Designing an antibody Fv against a putative Se/S carrier protein-like domain

The target is the putative Se/S carrier protein-like domain-containing protein from Bacillota, or possibly one domain of it: MLYYIFFKDTKNGQELYQLMKQNGIKCTIAPTPKTEDHCCGISILFYNIEDKALIEKLILENGIEILKFYEKEKDINPNRMRFC

The starting Fv, with its heavy (H:) and light (L:) chains each numbered sequentially: VH: EVQLVQSGAEVKKPGESLKISCKGSGYTFTDYYIGWVRQMPGKGLEWMGIIDPQDSAARYSPSFQGQVTISADKSISTAYLQWSSLKASDTAMYYCARFVLGSPRFDFWGQGTLVTVSS VL: DIQMTQSPSSLSASVGDRVTITCRASQSVGSALNWYQQKPGKAPKLLIYAASRLASGVPSRFSGSGSGTDFTLTISSLQPEDFATYYCQQLYDYPWTFGQGTKVEVK

In silico complex, binder last:
């Protein structure tokens, strides 16, 4: 499973990314996957669902605005991935 | 219009199990968390826990950890609160509420479910 | 746990009065504080979030202020429909505790 955090602006995404890195969470900045709900935006990809609790704490403690958490089955065929 | 509709009032005996429901409509159910709040008769509000219906990840207040189970069935836009063995002290009003994580608030509330547990 | 203490526990007021309710946190919660209104037999209703932001559909006579540990809900000119119990809630850290409530009664 791939785990995404969607944002509407880069400021909140960059701030949360730094907090997640500072807390040892394996994550990367990624293009937002195309979905029915969203076209474009900055996303953070993280790999361990167990990290979600700490990420939620970081969001709440630091007043980070997010759109949502999103989970997607890992796609082993790169041509099937869609980006804005 | 956003609505959270809870299941009807319950009268139970100590030791019985119970599962009450909260059905969301008028919005994309998996875009918001659902929280549960207890109000004992004549008392204030107590946060019990919260769930993300997208992945069923739940968090509990320490006072309720191990005492209740919070779950969701996103295919029918419904969250649940359940007890395996009710106590008389579980007599209270139980509210579900929609939570916005990115701007923390409980913006829409269900009508409440009165649970009465008496011997 | 972060404890939230409201003051006063109850007050009597007349229509048209300016009403002020305070909420104090046992440690800083930044701006992660909400206010709710609850009438007897009804679900709570969100009034204020992020300490000072007015929720959708809430009359402008309601306002919130403060940050850190000390917060205030103000009703600039009390209306008949404002007689209710008011709760603050911190959402800074789990568990998301409420204050004990403040009952606003008719004088």
């Amino acid at each position: 499973m791939l785990y995404y955090i969607f944002f509407k602006d880069t400021k909140n995404g960059q701030e949360l990314y730094q907090l997640m890195k500072q807390n040892g969470i394996k994550c990367t900045i990624a293009p937002t996957p195309k979905t029915e709900d969203h076209c474009c935006g900055i996303s953070i990809l993280f790999y361990n669902i167990e990290d979600k609790a700490l990420i939620e704490k970081l969001i709440l403690e630091n007043g980070i605005e997010i759109l949502k958490f999103y989970e997607k089955e890992k796609d082993i065929n790169p041509n099937r991935m869609r980006f804005c | 219009e956003v609505q959270l509709v809870q299941s009807g009032a319950e009268v139970k005996k100590p030791g019985e199990s119970l599962k009450i429901s909260c059905k969301g409509s008028g919005y994309t159910f998996t875009d918001y968390y659902i929280g549960w709040v207890r109000q004992m008769p004549g008392k204030g509000l107590e946060w019990m826990g919260i769930i993300d219906p997208q992945d069923s990840a739940a968090r509990y207040s320490p006072s309720f950890q191990g005492q209740v189970t919070i779950s969701a069935d996103k295919s029918i836009s419904t969250a649940y609160l359940q007890w395996s063995s009710l106590k008389a002290s579980d007599t209270a009003m139980y509210y579900c509420a929609r939570f916005v994580l990115g701007s923390p608030r409980f913006d829409f509330w269900g009508q409440g479910t009165l649970v009465t547990v008496s011997s | 746990d972060i404890q939230m203490t409201q003051s006063p526990s109850s007050l009597s007021a007349s229509v048209g009065d300016r009403v002020t309710i305070t909420c104090r946190a046992s440690q800083s919660v930044g701006s992660a504080l909400n206010w709710y209104q609850q009438k007897p037999g009804k679900a709570p209703k969100l009034l204020i979030y992020a300490a000072s932001r007015l929720a959708s559909g809430v009359p402008s006579r309601f306002s919130g202020s403060g940050s850190g540990t000390d917060f205030t809900l103000t009703i600039s000119s009390l209306q008949p429909e404002d007689f209710a119990t008011y709760y603050c809630q911190q959402l800074y850290d789990y568990p998301w505790t409420f204050g004990q409530g403040t009952k606003v009664e008719v004088k």

All structures and binding effects here are computational predictions, not experimental measurements.

Variant 1. The binder with H:D55E and L:Y94G is predicted to underperform the starting design, which is the initial template. In the template, H:Asp55 forms a salt bridge with target Lys52 while lying near the like-charged Glu71, and L:Tyr94 grazes target Glu56 and Leu60. The variant has no reliable pose. A longer acid may fit poorly between these charges, or glycine may loosen CDR-L3, but the two effects cannot be separated. Neither substitution is kept.

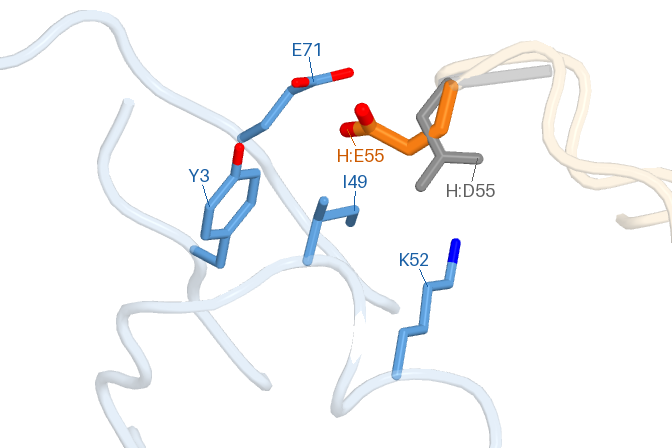
H:D55E overlaid on the template's pose, with the old side chain gray, the new one orange, and target Tyr3, Ile49, Lys52 and Glu71 blue. Throughout, dashed lines are the polar contacts of just the one model drawn; the description keeps to bonds found in a majority of the models.

Variant 2. H:D52Y with L:G30R is expected to improve binding. In CDR-H2, H:Tyr52 gives up the aspartate's salt bridge to target Lys52, and instead rests against Phe69 and hydrogen-bonds to its backbone. In CDR-L1, where glycine has no lasting contact, L:Arg30 hydrogen-bonds to the backbone of target Glu61. Both larger side chains reach main-chain groups, and either could account for the gain. This variant becomes the template.

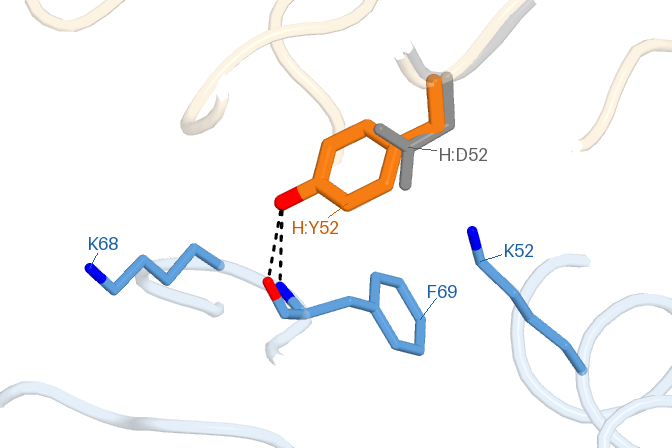
H:D52Y beside target Lys52, Lys68 and Phe69.

Variant 3. With H:D55Y and L:R30K, the modelled complex holds together far less tightly than the template's. Tyrosine cannot reproduce the salt bridge from H:Asp55 to target Lys52, and lysine, shorter than L:Arg30, may miss the backbone of target Glu61. Without a dependable pose, either explanation remains an inference. The template stands.

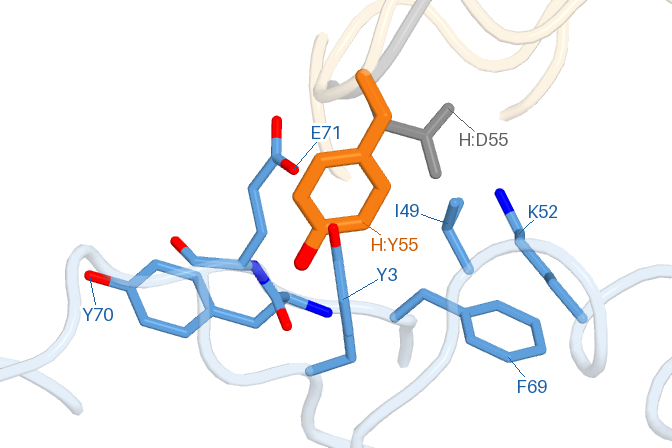
H:D55Y overlaid on the template's pose, near target Lys52, Phe69, Tyr70 and Glu71.

Variant 4. Once H:Y33W and H:Y52F are introduced, the Fv is predicted to become a much weaker binder. In the template, H:Tyr33 of CDR-H1 packs against target Glu56 and hydrogen-bonds to it, while H:Tyr52 bonds to the backbone of target Phe69. Both replacements stay aromatic but lack the hydroxyl, and the variant cannot be placed with confidence. At least one hydroxyl may matter, or tryptophan may be too bulky. Both tyrosines stay.

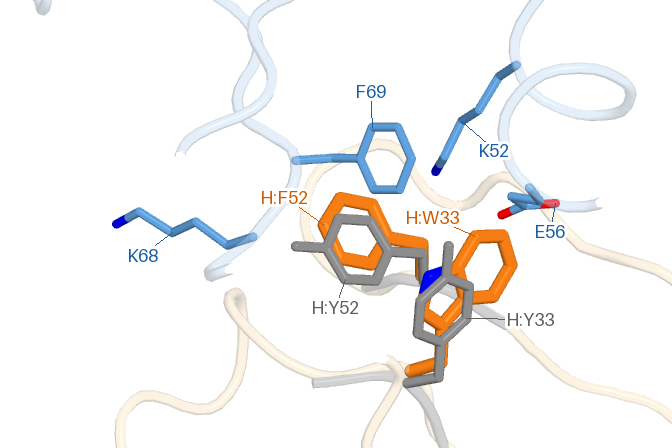
H:Y52F and H:Y33W overlaid on the template's pose, with target Lys52, Glu56, Lys68 and Phe69.

Variant 5. In terms of predicted binding, H:D55S with H:G102D is a large step backward, and the bound arrangement is uncertain. Serine removes the charge that pairs with target Lys52. In CDR-H3, H:Gly102 skims target Ile59, Gly63, Ile64 and Glu65, so an aspartate there might be crowded by the hydrophobic residues or repelled by the glutamate. Neither substitution can be blamed alone, and both are dropped.

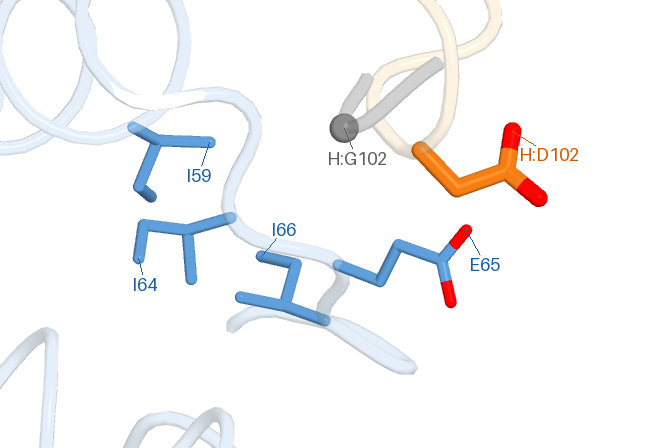
H:G102D beside target Ile59, Ile64, Glu65 and Ile66.

Variant 6. Adding H:D31L and H:P104I should, by prediction, make binding much weaker. H:Asp31 lies against target Lys68 and forms a salt bridge that leucine cannot make. H:Pro104 contacts target Leu60, and although isoleucine is also hydrophobic, it lacks the ring that may shape CDR-H3. No trustworthy pose emerges to show what the new side chains do, and the template is unchanged.

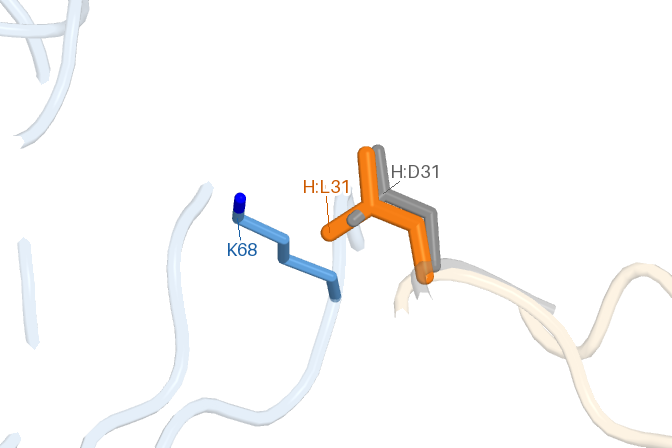
H:D31L overlaid on the template's pose, next to target Lys68.

Variant 7. The binder with H:Y52K is predicted to fall far short of the template. This lone substitution removes the ring and hydroxyl that engage target Phe69, and leaves no reliable pose. Losing those contacts is probably only part of the cause, since the starting design docks with aspartate here. Lysine also brings positive charge near target Lys52 and Lys68, where repulsion is plausible. H:Tyr52 is retained.

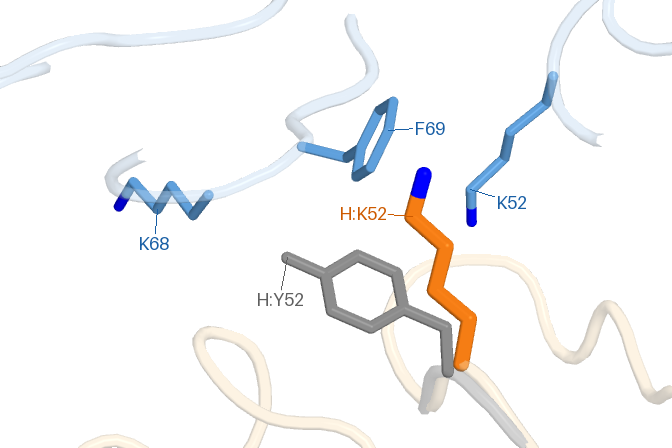
H:Y52K overlaid on the template's pose, among target Lys52, Lys68 and Phe69.

Variant 8. L:D93T is expected to strengthen binding. L:Asp93 in CDR-L3 has no stable target contact in the template, though in the starting design it sits near the like-charged target Glu61. Neutral threonine brushes that glutamate, so relief of repulsion is a reasonable inference. Elsewhere, H:Gln54 gains packing against target Tyr70 and hydrogen bonds to the backbone of Phe69 and Glu71, which may also contribute. L:Thr93 enters the template.

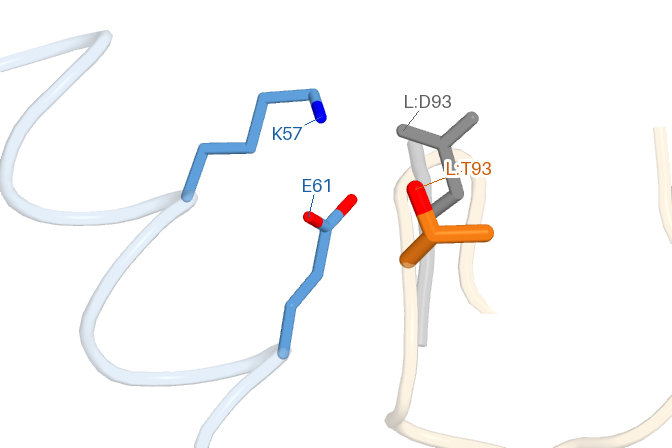
L:D93T beside target Lys57 and Glu61.

Variant 9. The complex with the L:Y92F variant is computed to be about as tight as the template's. Both rings lie against target Glu61, which suggests that the hydroxyl adds little at this CDR-L3 position. The template keeps L:Tyr92.

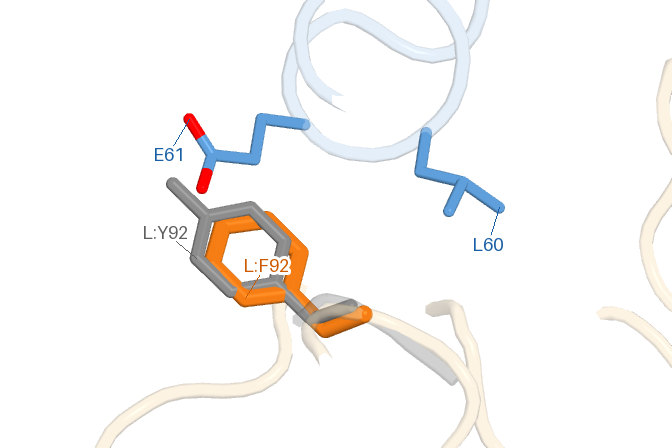
L:Y92F beside target Leu60 and Glu61.

Variant 10. Once H:R59K is introduced, the Fv becomes a weaker binder in the prediction. H:Arg59 of CDR-H2 packs against Ala53 and forms a salt bridge with Glu56 on the target helix, whereas lysine holds no steady contact. The contacts of H:Gln54 with target Phe69, Tyr70 and Glu71 also disappear. Positive charge alone seems insufficient, and arginine's reach and broad guanidinium group probably matter. H:Arg59 stays.

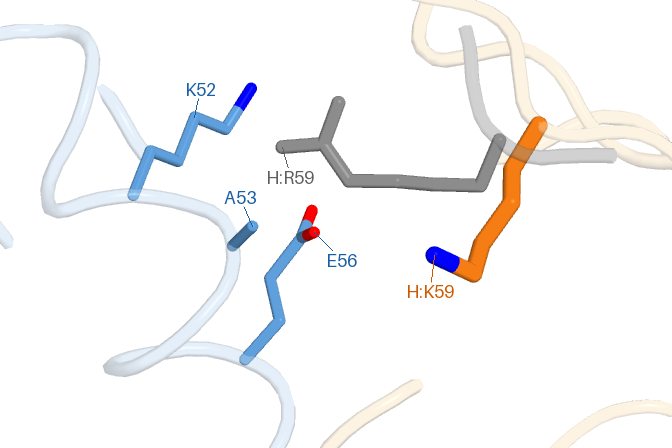
H:R59K beside target Lys52, Ala53 and Glu56.

Variant 11. For modelled binding, L:W96F is an improvement over the template. Phenylalanine preserves the contact that tryptophan makes from CDR-L3 to target Leu60, and the new contacts appear elsewhere. L:Tyr94 hydrogen-bonds to target Glu56, L:Thr93 packs against target Glu61, and H:Asp55 against target Lys52. The smaller ring may let the surfaces settle closer together. L:Phe96 is carried forward.

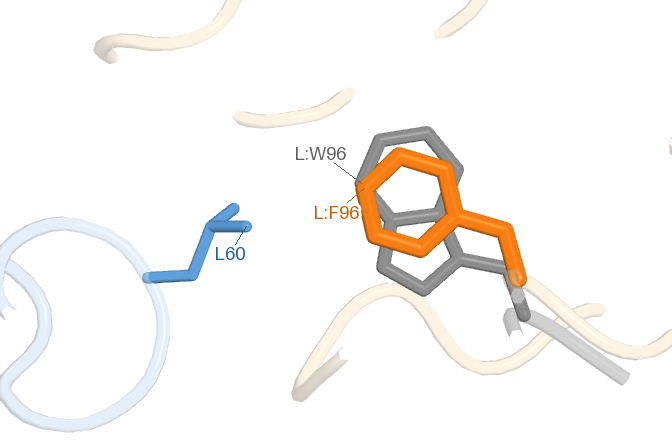
L:W96F next to target Leu60.

Variant 12. Adding L:Y92R should make little difference to predicted binding. Arginine keeps the packing against target Glu61 and adds a hydrogen bond to its backbone, while L:Arg30 gains contact with target Asn62. However, L:Thr93 loses both the hydrogen bond and the packing it has with Glu61 in the template. Gains and losses appear to cancel, and the substitution is not adopted.

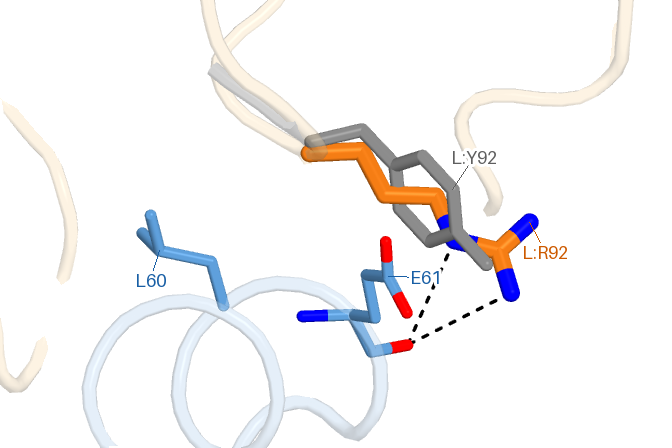
L:Y92R beside target Leu60 and Glu61.

Variant 13. The binder with L:Y92F, this time in the presence of L:Phe96, is predicted to roughly match the template. Either ring again rests on target Glu61, so the hydroxyl looks dispensable in this version of the loop too. L:Tyr92 remains.

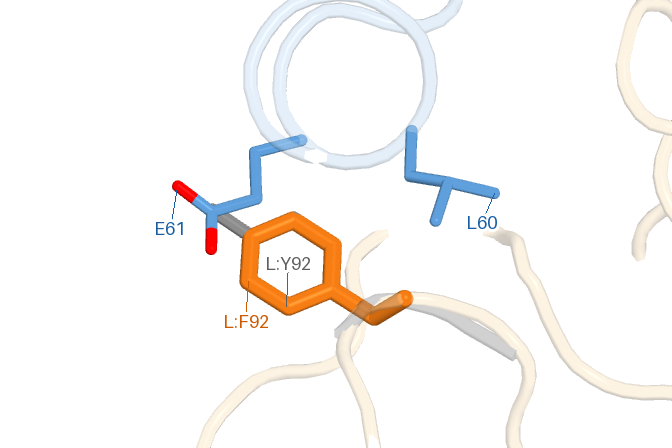
L:Y92F with target Leu60 and Glu61.

Variant 14. L:T93R is expected to leave binding about as it is. Arginine still packs against target Glu61 and exchanges threonine's hydrogen bond for a salt bridge, but it also approaches the positive target Lys57. That repulsion may offset the new attraction, a common difficulty on surfaces of mixed charge. The template keeps L:Thr93.

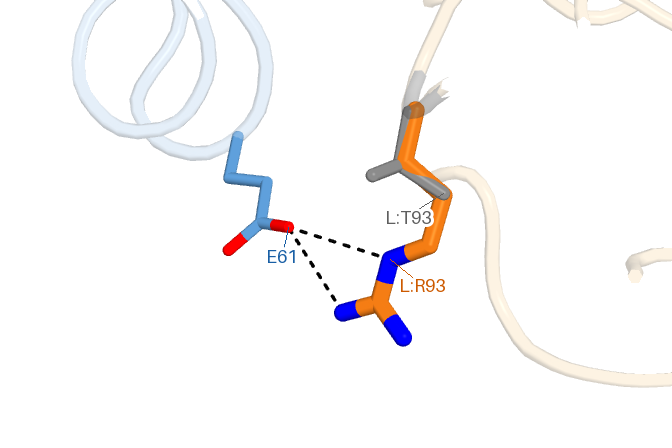
L:T93R next to target Glu61.

Variant 15. The complex with the L:F96Y variant is predicted to be far less tight than the template's, and has no convincing pose. L:Phe96 lies against target Leu60, and tyrosine adds only a hydroxyl. Since the larger tryptophan is accommodated here, overall size is an unlikely cause. More probably, a polar group at the ring's tip clashes or is buried without a partner. L:Phe96 stays.

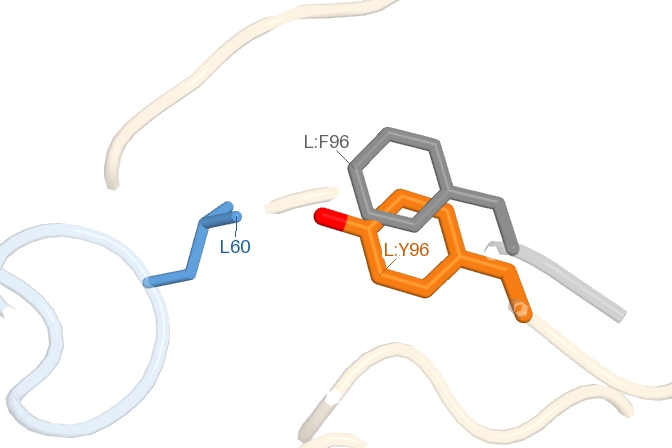
L:F96Y overlaid on the template's pose, next to target Leu60.

Variant 16. Once H:Q54L and H:L101M are introduced, the Fv is predicted to become a tighter binder. H:Leu54 gives up glutamine's hydrogen bonds to the backbone of target Phe69 and Glu71, but keeps the contact with Tyr70 and now packs against Glu71. In CDR-H3, H:Met101 retains leucine's contacts with target Ile59, Leu60 and Ile66, and trades Phe69 for Glu56. Leucine may be easier to bury than glutamine, and flexible methionine may follow the helix surface better, but neither effect is isolated. Both substitutions are kept.

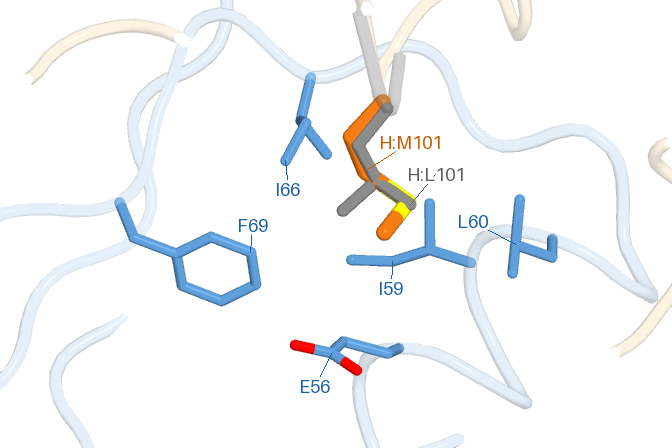
H:L101M among target Glu56, Ile59, Leu60, Ile66 and Phe69.

The best design is variant 16, which carries H:D52Y, H:Q54L, H:L101M, L:G30R, L:D93T and L:W96F. It is predicted to bind far better than the starting design, and its interface is modelled with confidence.

Its sequence is: VH: EVQLVQSGAEVKKPGESLKISCKGSGYTFTDYYIGWVRQMPGKGLEWMGIIYPLDSAARYSPSFQGQVTISADKSISTAYLQWSSLKASDTAMYYCARFVMGSPRFDFWGQGTLVTVSS VL: DIQMTQSPSSLSASVGDRVTITCRASQSVRSALNWYQQKPGKAPKLLIYAASRLASGVPSRFSGSGSGTDFTLTISSLQPEDFATYYCQQLYTYPFTFGQGTKVEVK

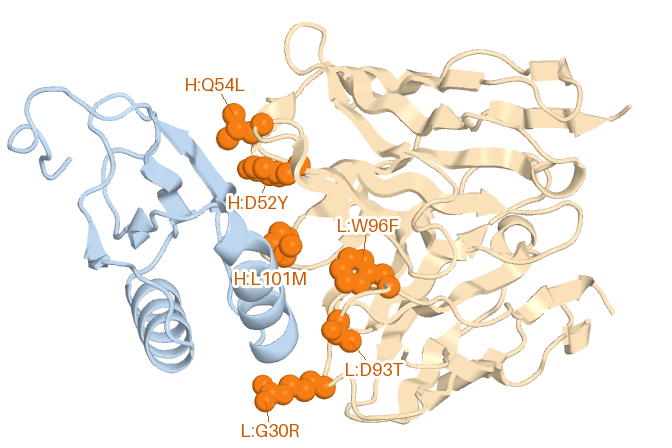
The whole final complex, with the target pale blue, the binder pale orange and the side chains that differ from the start as orange spheres.

The predictions favor a binder that covers the target's hydrophobic Ile59, Leu60 and Ile66 with nonpolar side chains, here H:Met101, H:Pro104 and L:Phe96. Along the neighboring target strand, they favor H:Tyr52, which offers Phe69 both a ring and a backbone hydrogen bond, and H:Leu54 against Tyr70 and Glu71. The gains at H:52, H:54 and H:101 all come from paired substitutions, so their individual shares are unknown.

Around this center, the favored design matches the target's charges, with H:Asp31 for Lys68, H:Asp55 for Lys52 and H:Arg59 for Glu56, which also takes hydrogen bonds from H:Tyr33 and L:Tyr94. The edge near target Glu61 is more forgiving. Tyrosine, phenylalanine and arginine serve about equally at L:92, while at L:93 threonine is preferred to aspartate and arginine adds nothing further.

The clearest things to avoid are lysine at H:52 or H:59, tyrosine at L:96 and aspartate at L:93. On the weaker evidence of paired substitutions, the predictions also favor leaving H:Asp31, H:Tyr33, H:Asp55, H:Gly102, H:Pro104, L:Arg30 and L:Tyr94 in place.